# Fitting a minibinder to a bacterial cytochrome c

How do you cover a greasy patch that has charges all around it? That is the problem posed by this largely helical site on a bacterial cytochrome c. A binder has to shield the nonpolar side chains from water without leaving their polar neighbours short of partners.

Target sequence: MKKISKKILLPIFSIFISSQGWAQNSAHNYNMSLLNNGHEINSSDKRRPVKMTAEMSKHQLKNMRDHLEAIASIVSALAIKDFEKMQKESVRLASSPKMKMMCNNMGKATPGFTEMGLVLHSTADKLVHAAKKKDYDLFVKKLGATLRTCTSCHSTFKQEIVSQEEFHKSMSKIH

Starting minibinder, 73 residues: QDNGLRIKVLKAEKIDGKYTVSLKVTFDGEEYFIERIFPTKKEMEEYKAWLNMTWDPEKGEFVQLTKEEKELN

This is the structural model for those sequences.
């Protein structure tokens, strides 16, 4: 049973899904869906848990906000066909060695998570390409694909906050 | 049938001392060609086996895909 059902959970965080021996009140299992306002986990939730520490969860949520801000900037630039700014802001979502490393680390315990992250960044590379070529129609098409990657990931995976010890243990196990 | 994420191993081979798994990832009607690299054969084989697992929300655990499900991927 989780201890984070106190007053602070109402505005932002999901309730633990299940603490079936994973966490003994030393960690919080938060649903990654900030959009559900952190209320309750129900048994109809079929998303795959992504095990992470509270610190990893905090970092990921910050990254997700940064991605959303980049998308907002992209849409603003698109509205006035500012291809130079479209390119600049799309680079914030594009592939990099650091982003590939983060995807690998986050997905070690969850089948498909790393690959979905790599698809996101690969799709965003196509935004940069379309902006460089000033190809408005291709850019809009790839922006839609980028957003569908975001929503698909959010509908497929959820955060499961675990202790540091439990996280390290899970990285070496299959089953 | 659906446009969900599908991952297919195209090949797994040792290249320049590293174990490389080449993947075709199908998502949203498009195909992506991605490589994963592992330092040991054991890690590569564990990864390949891991790709054949799915989440069972009723049991609260990852389980192996059936033969039918594996062929759909």
């Amino acid at each position: 049973m989780k201890k984070i059902s106190k007053k602070i959970l109402l505005p932002i965080f999901s309730i633990f899904i299940s603490s079936q021996g994973w966490a003994q009140n030393s960690a919080h299992n938060y649903n990654m869906s900030l959009l559900n306002n952190g209320h309750e986990i129900n048994s109809s939730d079929k998303r795959r848990p992504v095990k992470m520490t509270a610190e990893m969860s905090k970092h990921q949520l910050k990254n997700m906000r940064d991605h959303l801000e980049a998308i907002a900037s992209i849409v603003s630039a698109l509205a006035i066909k500012d291809f130079e700014k479209m390119q600049k802001e799309s680079v914030r979502l594009a592939s990099s060695p650091k982003m590939k490393m983060m995807c690998n680390n986050m997905g070690k315990a969850t089948p498909g998570f790393t690959e979905m992250g790599l698809v996101l960044h690969s799709t965003a590379d196509k935004l940069v390409h379309a902006a460089k070529k000033k190809d408005y129609d291709l850019f809009v098409k790839k922006l839609g694909a980028t957003l569908r990657t975001c929503t698909s990931c959010h509908s497929t995976f959820k955060q499961e906050i675990v202790s540091q010890e439990e996280f390290h243990k899970s990285m070496s196990k299959i089953h | 049938q659906d446009n969900g994420l599908r991952i297919k191993v195209l090949k797994a081979e040792k290249i320049d001392g590293k174990y490389t798994v080449s993947l075709k990832v199908t998502f949203d009607g498009e195909e992506y060609f991605i490589e994963r690299i592992f330092p040991t054969k054991k890690e590569m084989e564990e990864y390949k086996a891991w790709l054949n697992m799915t989440w069972d929300p009723e049991k609260g655990e990852f389980v192996q895909l059936t033969k039918e499900e594996k062929e759909l991927n």

The target's Met116, Leu118 and Val119 form the patch, with Glu115, Lys126, Lys142 and Arg148 around it and Arg48 on a strand. All structures and outcomes here are model predictions, untested by experiment. Each design mutates the best one so far, called the working design, and is compared with it.

## The binder's N-terminal loop

Problem: Does L5M reduce the binder's predicted hold on the target?

Solution: No, the predicted hold becomes firmer. The binder's Leu5 rests against the target's Met116, while Met5 also reaches Gly112 and Glu115. Methionine is longer and unbranched, which probably lets it follow the surface more closely. Elsewhere, the backbone of binder Asn3 gains a hydrogen bond to target Ser152, and binder Phe62 leaves target Pro49. L5M joins the working design.

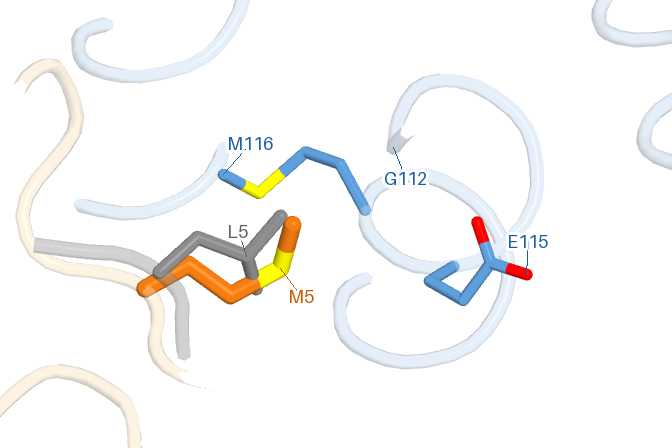
L5M beside target Gly112, Glu115 and Met116, with the old side chain gray, the new one orange and target residues blue. These views use one predicted model apiece and draw its polar contacts as dashes; the description keeps to bonds found in a majority of the models.

Problem: Is modelled complex formation favoured or disfavoured by D2N?

Solution: Neither; it is predicted to be about the same. The binder's Asp2 forms a salt bridge with target Arg48, which neutral Asn2 only grazes, and binder Phe27 slips off target Met116. The bridge seems to be worth little, perhaps because water competes for it. Asp2 stays.

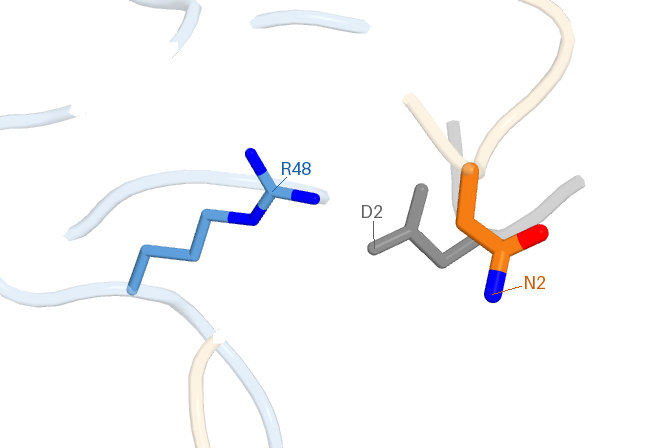
D2N with target Arg48.

## The second strand and the far end of the sheet

Problem: Does predicted binding survive F27W+M53Q intact?

Solution: No, it weakens in the model. Binder Phe27 lies against target Met116, Arg148, Thr149 and Ser152. The larger Trp27 trades Met116 for Val119 and adds a hydrogen bond to Thr149. Binder Gln53 loses methionine's faint touch on target Pro111, and the Asn3 bond to Ser152 disappears. Either mutation could be responsible, and neither is kept.

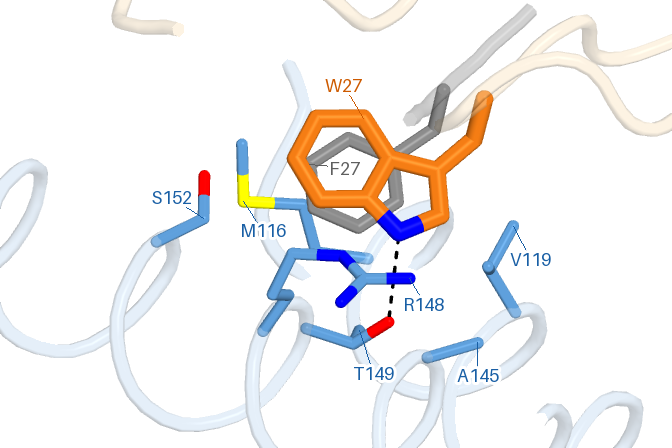
F27W among target Met116, Val119, Ala145, Arg148, Thr149 and Ser152.

Problem: Would E58D help or hurt the predicted interaction?

Solution: Neither, really. Binder position 58 sits in a loop and makes no lasting target contact with either acid, so a shorter side chain has little to disturb. Binder Glu46 picks up target His175, to no evident benefit. Glu58 remains.

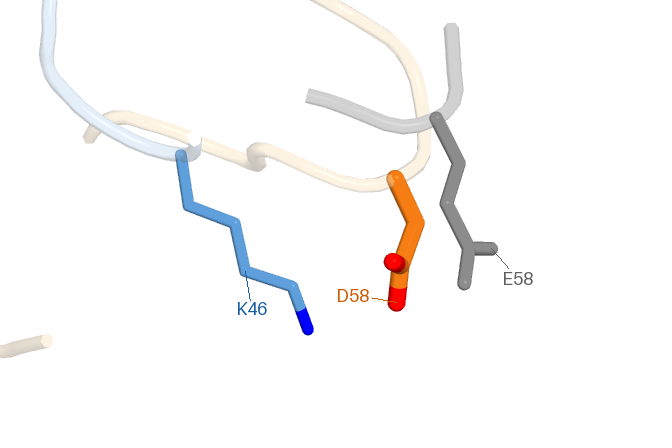
E58D with target Lys46.

Problem: Where does G60A land relative to the working design?

Solution: On par in predicted binding. Neither glycine nor alanine at this spot on the binder's fifth strand keeps in touch with the target. The added methyl group appears to be tolerated, but is not carried forward.

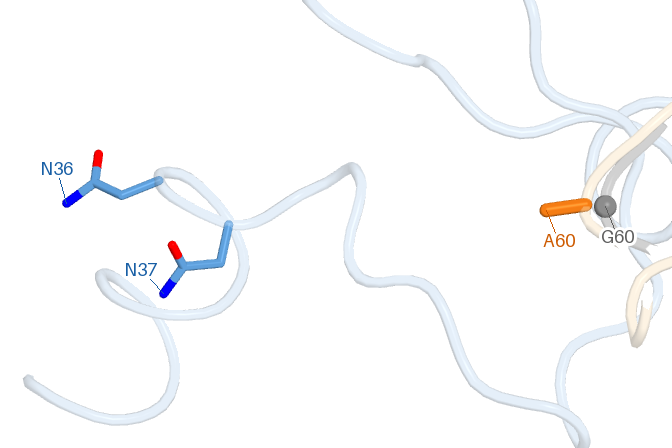
G60A with target Asn36 and Asn37.

## The charges around the patch

Problem: Does R36L+Y47F loosen the binder's modelled grip?

Solution: Yes, the predicted grip is greatly reduced. In the working design, Arg36 on the third strand forms a salt bridge with target Glu115, hydrogen-bonds to Asn104 and leans on Thr114. The binder's helical Tyr47 also hydrogen-bonds to Glu115. Leucine and phenylalanine can make none of those polar bonds, and covering an unpartnered carboxylate is generally costly. That explanation is tentative, because the variant has no reliable pose and the mutations come together. Both are dropped.

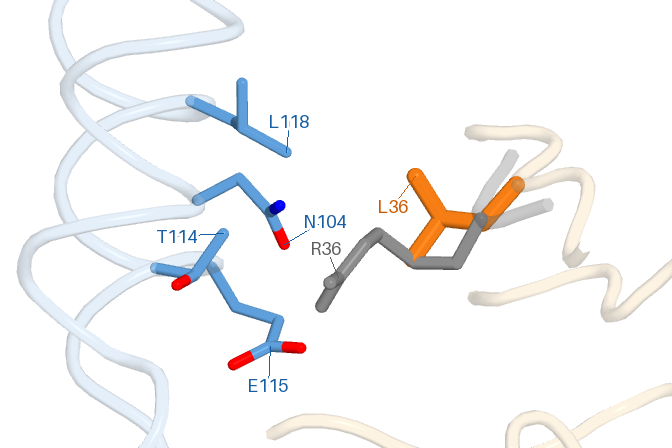
R36L, with the variant laid onto the earlier design's pose, near target Asn104, Thr114, Glu115 and Leu118.

Problem: Does the model favour or disfavour complex formation with D28P?

Solution: Neither. The binder's loop residue Asp28 lies against target Arg148 and forms a salt bridge with it, whereas Pro28 hardly reaches it. Binder Asn3 swaps its bond to Ser152 for contact with Ser155, and Ile34 gains Glu115. Binder Met5 and Tyr32 lose Gly112 and Ser122, respectively. The bridge looks dispensable, though these shifts might mask a cost. Asp28 stays.

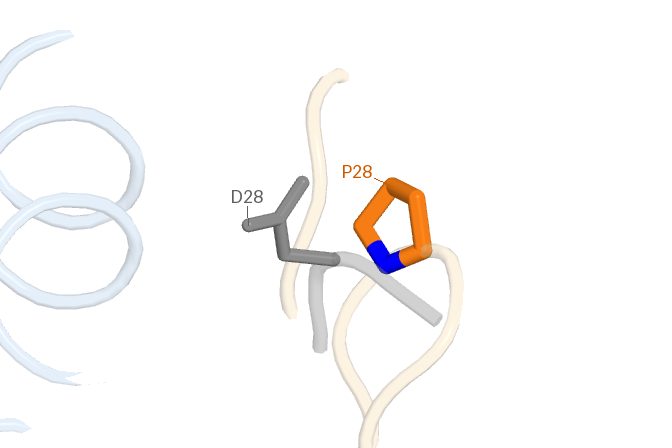
D28P, with the old binder laid onto the new pose and no target residue close enough to draw.

Problem: Does modelled binding come through D28A intact?

Solution: Yes, it is predicted to be about the same. Binder Ala28 still touches target Arg148 but cannot pair with its charge. Binder Glu46 gains His175, and Phe27 loses Met116. Together with the proline result, this suggests that position 28 does not need an acid. The working design is unchanged.

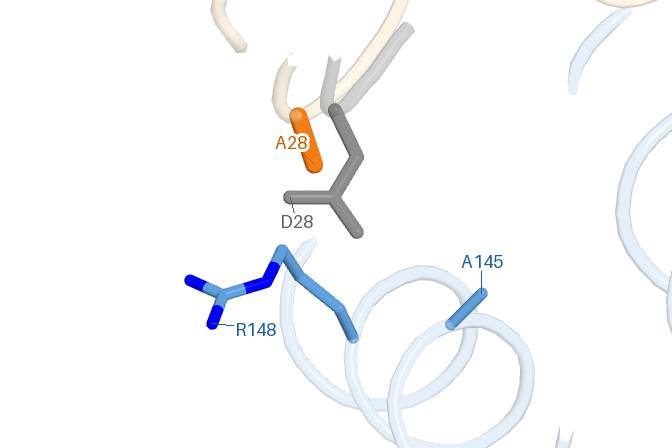
D28A beside target Ala145 and Arg148.

Problem: Is R36N expected to help or hurt the interaction?

Solution: Hurt. Binder Asn36 keeps the hydrogen bond to target Asn104, but loses arginine's contact with Thr114 and its salt bridge to Glu115. Hydrogen bonds from binder Tyr32 to target Thr123 and from binder Trp55 to the backbone of target Arg47 also go. Polarity alone seems insufficient: this position probably needs length and positive charge. Arg36 is retained.

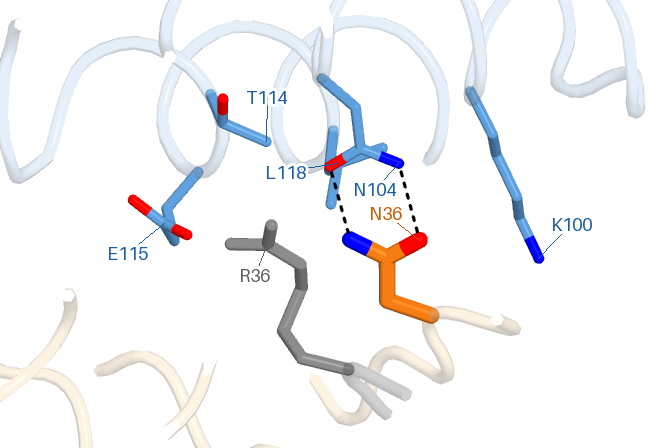
R36N among target Lys100, Asn104, Thr114, Glu115 and Leu118.

## Where the sheet meets the target's helix

Problem: Where does the model place I7A relative to the working design?

Solution: Below it. Ile7, on the binder's first strand, presses against target Glu115, and Ala7 falls short. The pose shifts: binder Ile34 meets Glu115, but Tyr32 leaves Ser122, Trp50 leaves Ala109, and Trp55 loses its bond to Arg47. Isoleucine's bulk plausibly helps seat the sheet, and it stays.

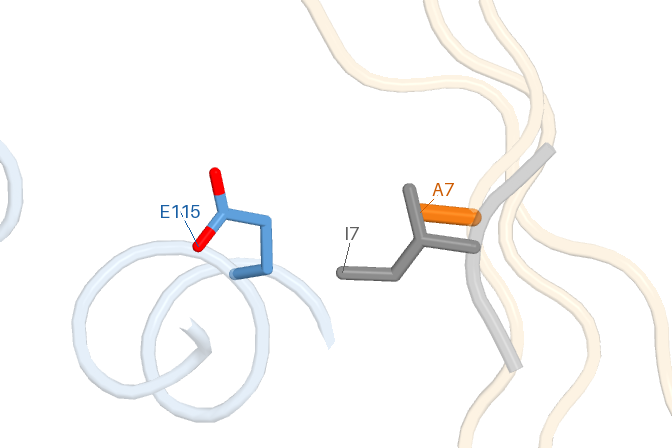
I7A next to target Glu115.

Problem: Does Y32V weaken the predicted hold?

Solution: No, the modelled hold is essentially unaffected. Tyr32, on the binder's third strand, covers target Val119 and Ser122 and hydrogen-bonds to Thr123. Val32 keeps the packing without the bond, which suggests that neither the ring nor its hydroxyl is essential. The working design keeps Tyr32.

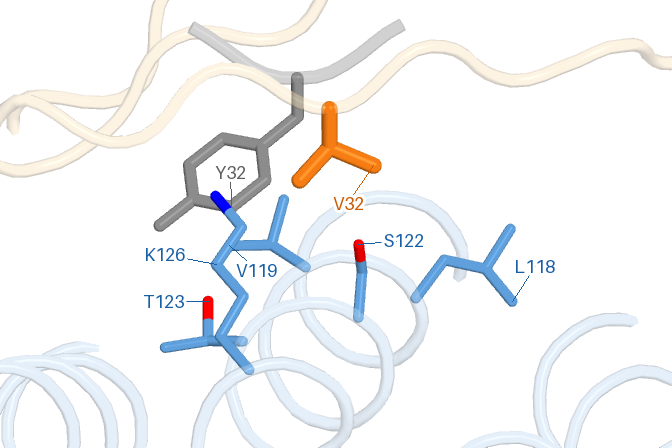
Y32V facing target Leu118, Val119, Ser122, Thr123 and Lys126.

Problem: Is predicted complex formation favoured or disfavoured by Y32H+G60K?

Solution: Favoured. Binder His32 nestles against target Val119, Ser122 and Thr123, and its hydrogen bond goes to Ser122, where tyrosine's went to Thr123. A compact polar ring may suit this mix of greasy and hydroxyl-bearing residues. Binder Lys60, like the glycine before it, has no stable target contact here. The visible change is at position 32, but no design separates the pair, so the credit cannot be assigned. Both enter the working design.

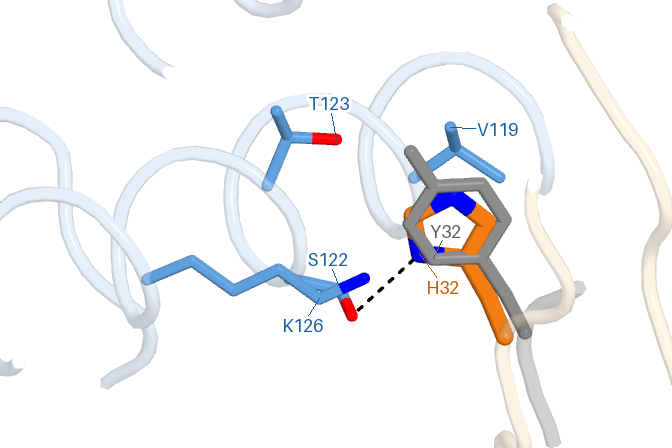
Y32H facing target Val119, Ser122, Thr123 and Lys126.

## Around the target's Arg48 and Glu115

Problem: Does predicted binding survive D2N in this new background?

Solution: Yes, about intact. Binder Asp2 now only brushes target Arg48, and Asn2 makes no persistent contact, so there seems to be little to lose. Asp2 stays.

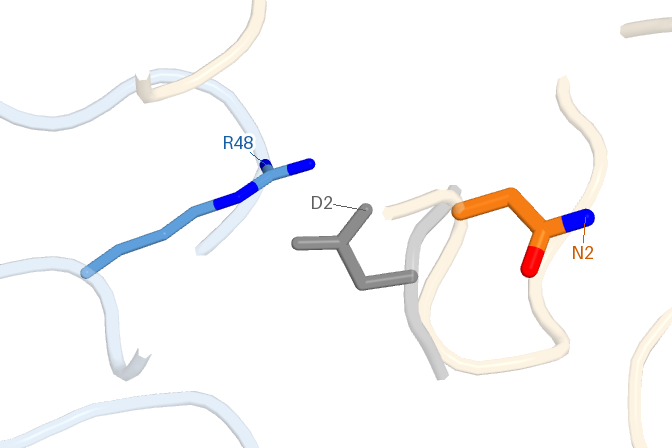
D2N shown with target Arg48.

Problem: Would R36N help or hurt the modelled interaction in the updated working design?

Solution: Hurt. Binder Asn36 again holds target Asn104 while giving up Thr114 and the Glu115 salt bridge. The pose shifts, with binder Trp50 bonding to the backbone of Lys108 and Leu51 settling on Glu115, while Trp55 loses its Arg47 bond and Pro57 leaves Lys46. The new contacts apparently cannot replace what arginine supplies, and Arg36 stays.

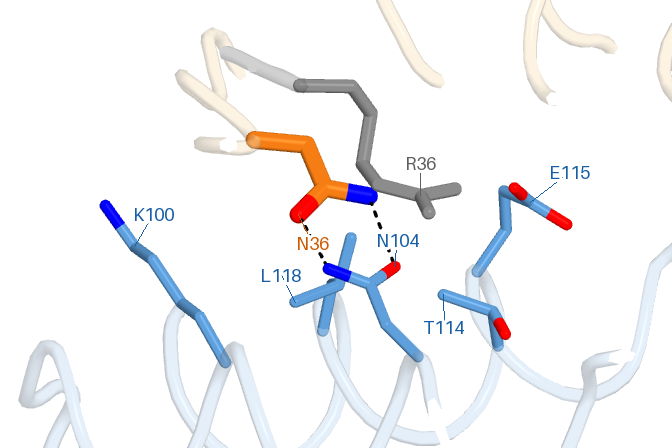
R36N with target Lys100, Asn104, Thr114, Glu115 and Leu118.

Problem: Where does L51A land against the working design?

Solution: Above it in predicted binding. The binder's loop residue Leu51 just skims target Glu115, and Ala51 has no regular contact. The pose shifts, bringing binder Met5 onto Val119, Ile34 onto Glu115 and Trp55 onto Thr156. Meanwhile, binder Asn3 leaves Thr156, Met5 leaves Gly112, and Phe27 leaves Met116. Trimming the leucine may let the binder settle better, though the contacts alone do not explain the gain. L51A is kept.

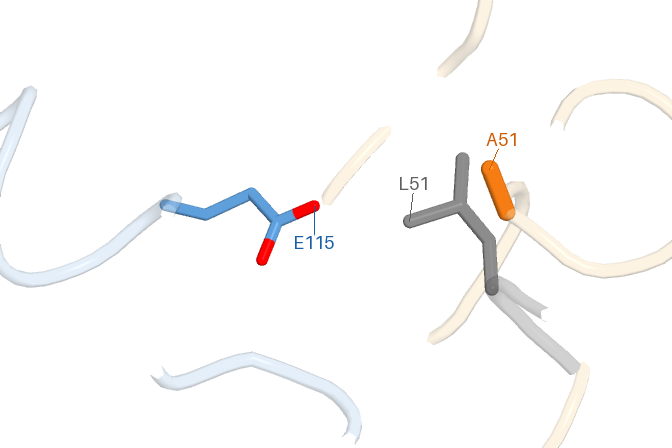
L51A near target Glu115.

## The whole interface

The best design overall carries L5M+Y32H+L51A+G60K. It is predicted to bind far better than the starting design, and its interface is modelled with confidence.

Final sequence: QDNGMRIKVLKAEKIDGKYTVSLKVTFDGEEHFIERIFPTKKEMEEYKAWANMTWDPEKKEFVQLTKEEKELN

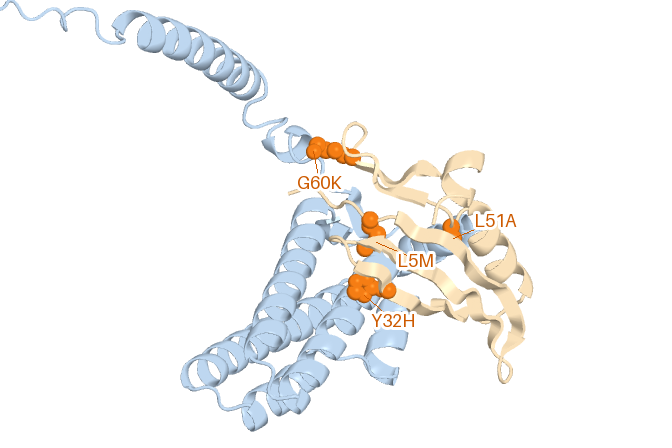
The final complex, with the target pale blue, the binder pale orange and side chains that differ from the start as orange spheres.

So what does this target want? The predictions favour a binder built around the target's Glu115. They prefer a long, positive arginine at binder position 36 to pair with it and a bulky nonpolar residue at position 7 to lie against it. Binder Tyr47 adds a hydrogen bond, though its value is never tested alone.

Over the greasy patch, the model prefers flexible methionine to leucine at binder position 5, with Val25, Phe27 and Ile34 supplying further cover. Position 32 accepts several side chains that reach target Val119 and Ser122, and histidine there accompanies a gain when paired with Lys60. At position 51, small alanine beats leucine.

Around the rim of the final model, binder Glu30 pairs with target Lys126 and Lys142, Glu43 with Lys108, and Glu61 with Arg48. Binder Trp55 rests on Arg48, Lys60 on Lys46, and Met53 and Phe62 on Pro111. The individual worth of these contacts is unknown, and the bridges from binder Asp2 and Asp28 appear optional.

The predictions argue against shrinking the binder's Ile7, replacing Arg36 with a short neutral residue, or combining F27W with M53Q. Above all, they disfavour stripping the target's Glu115 of its polar partners.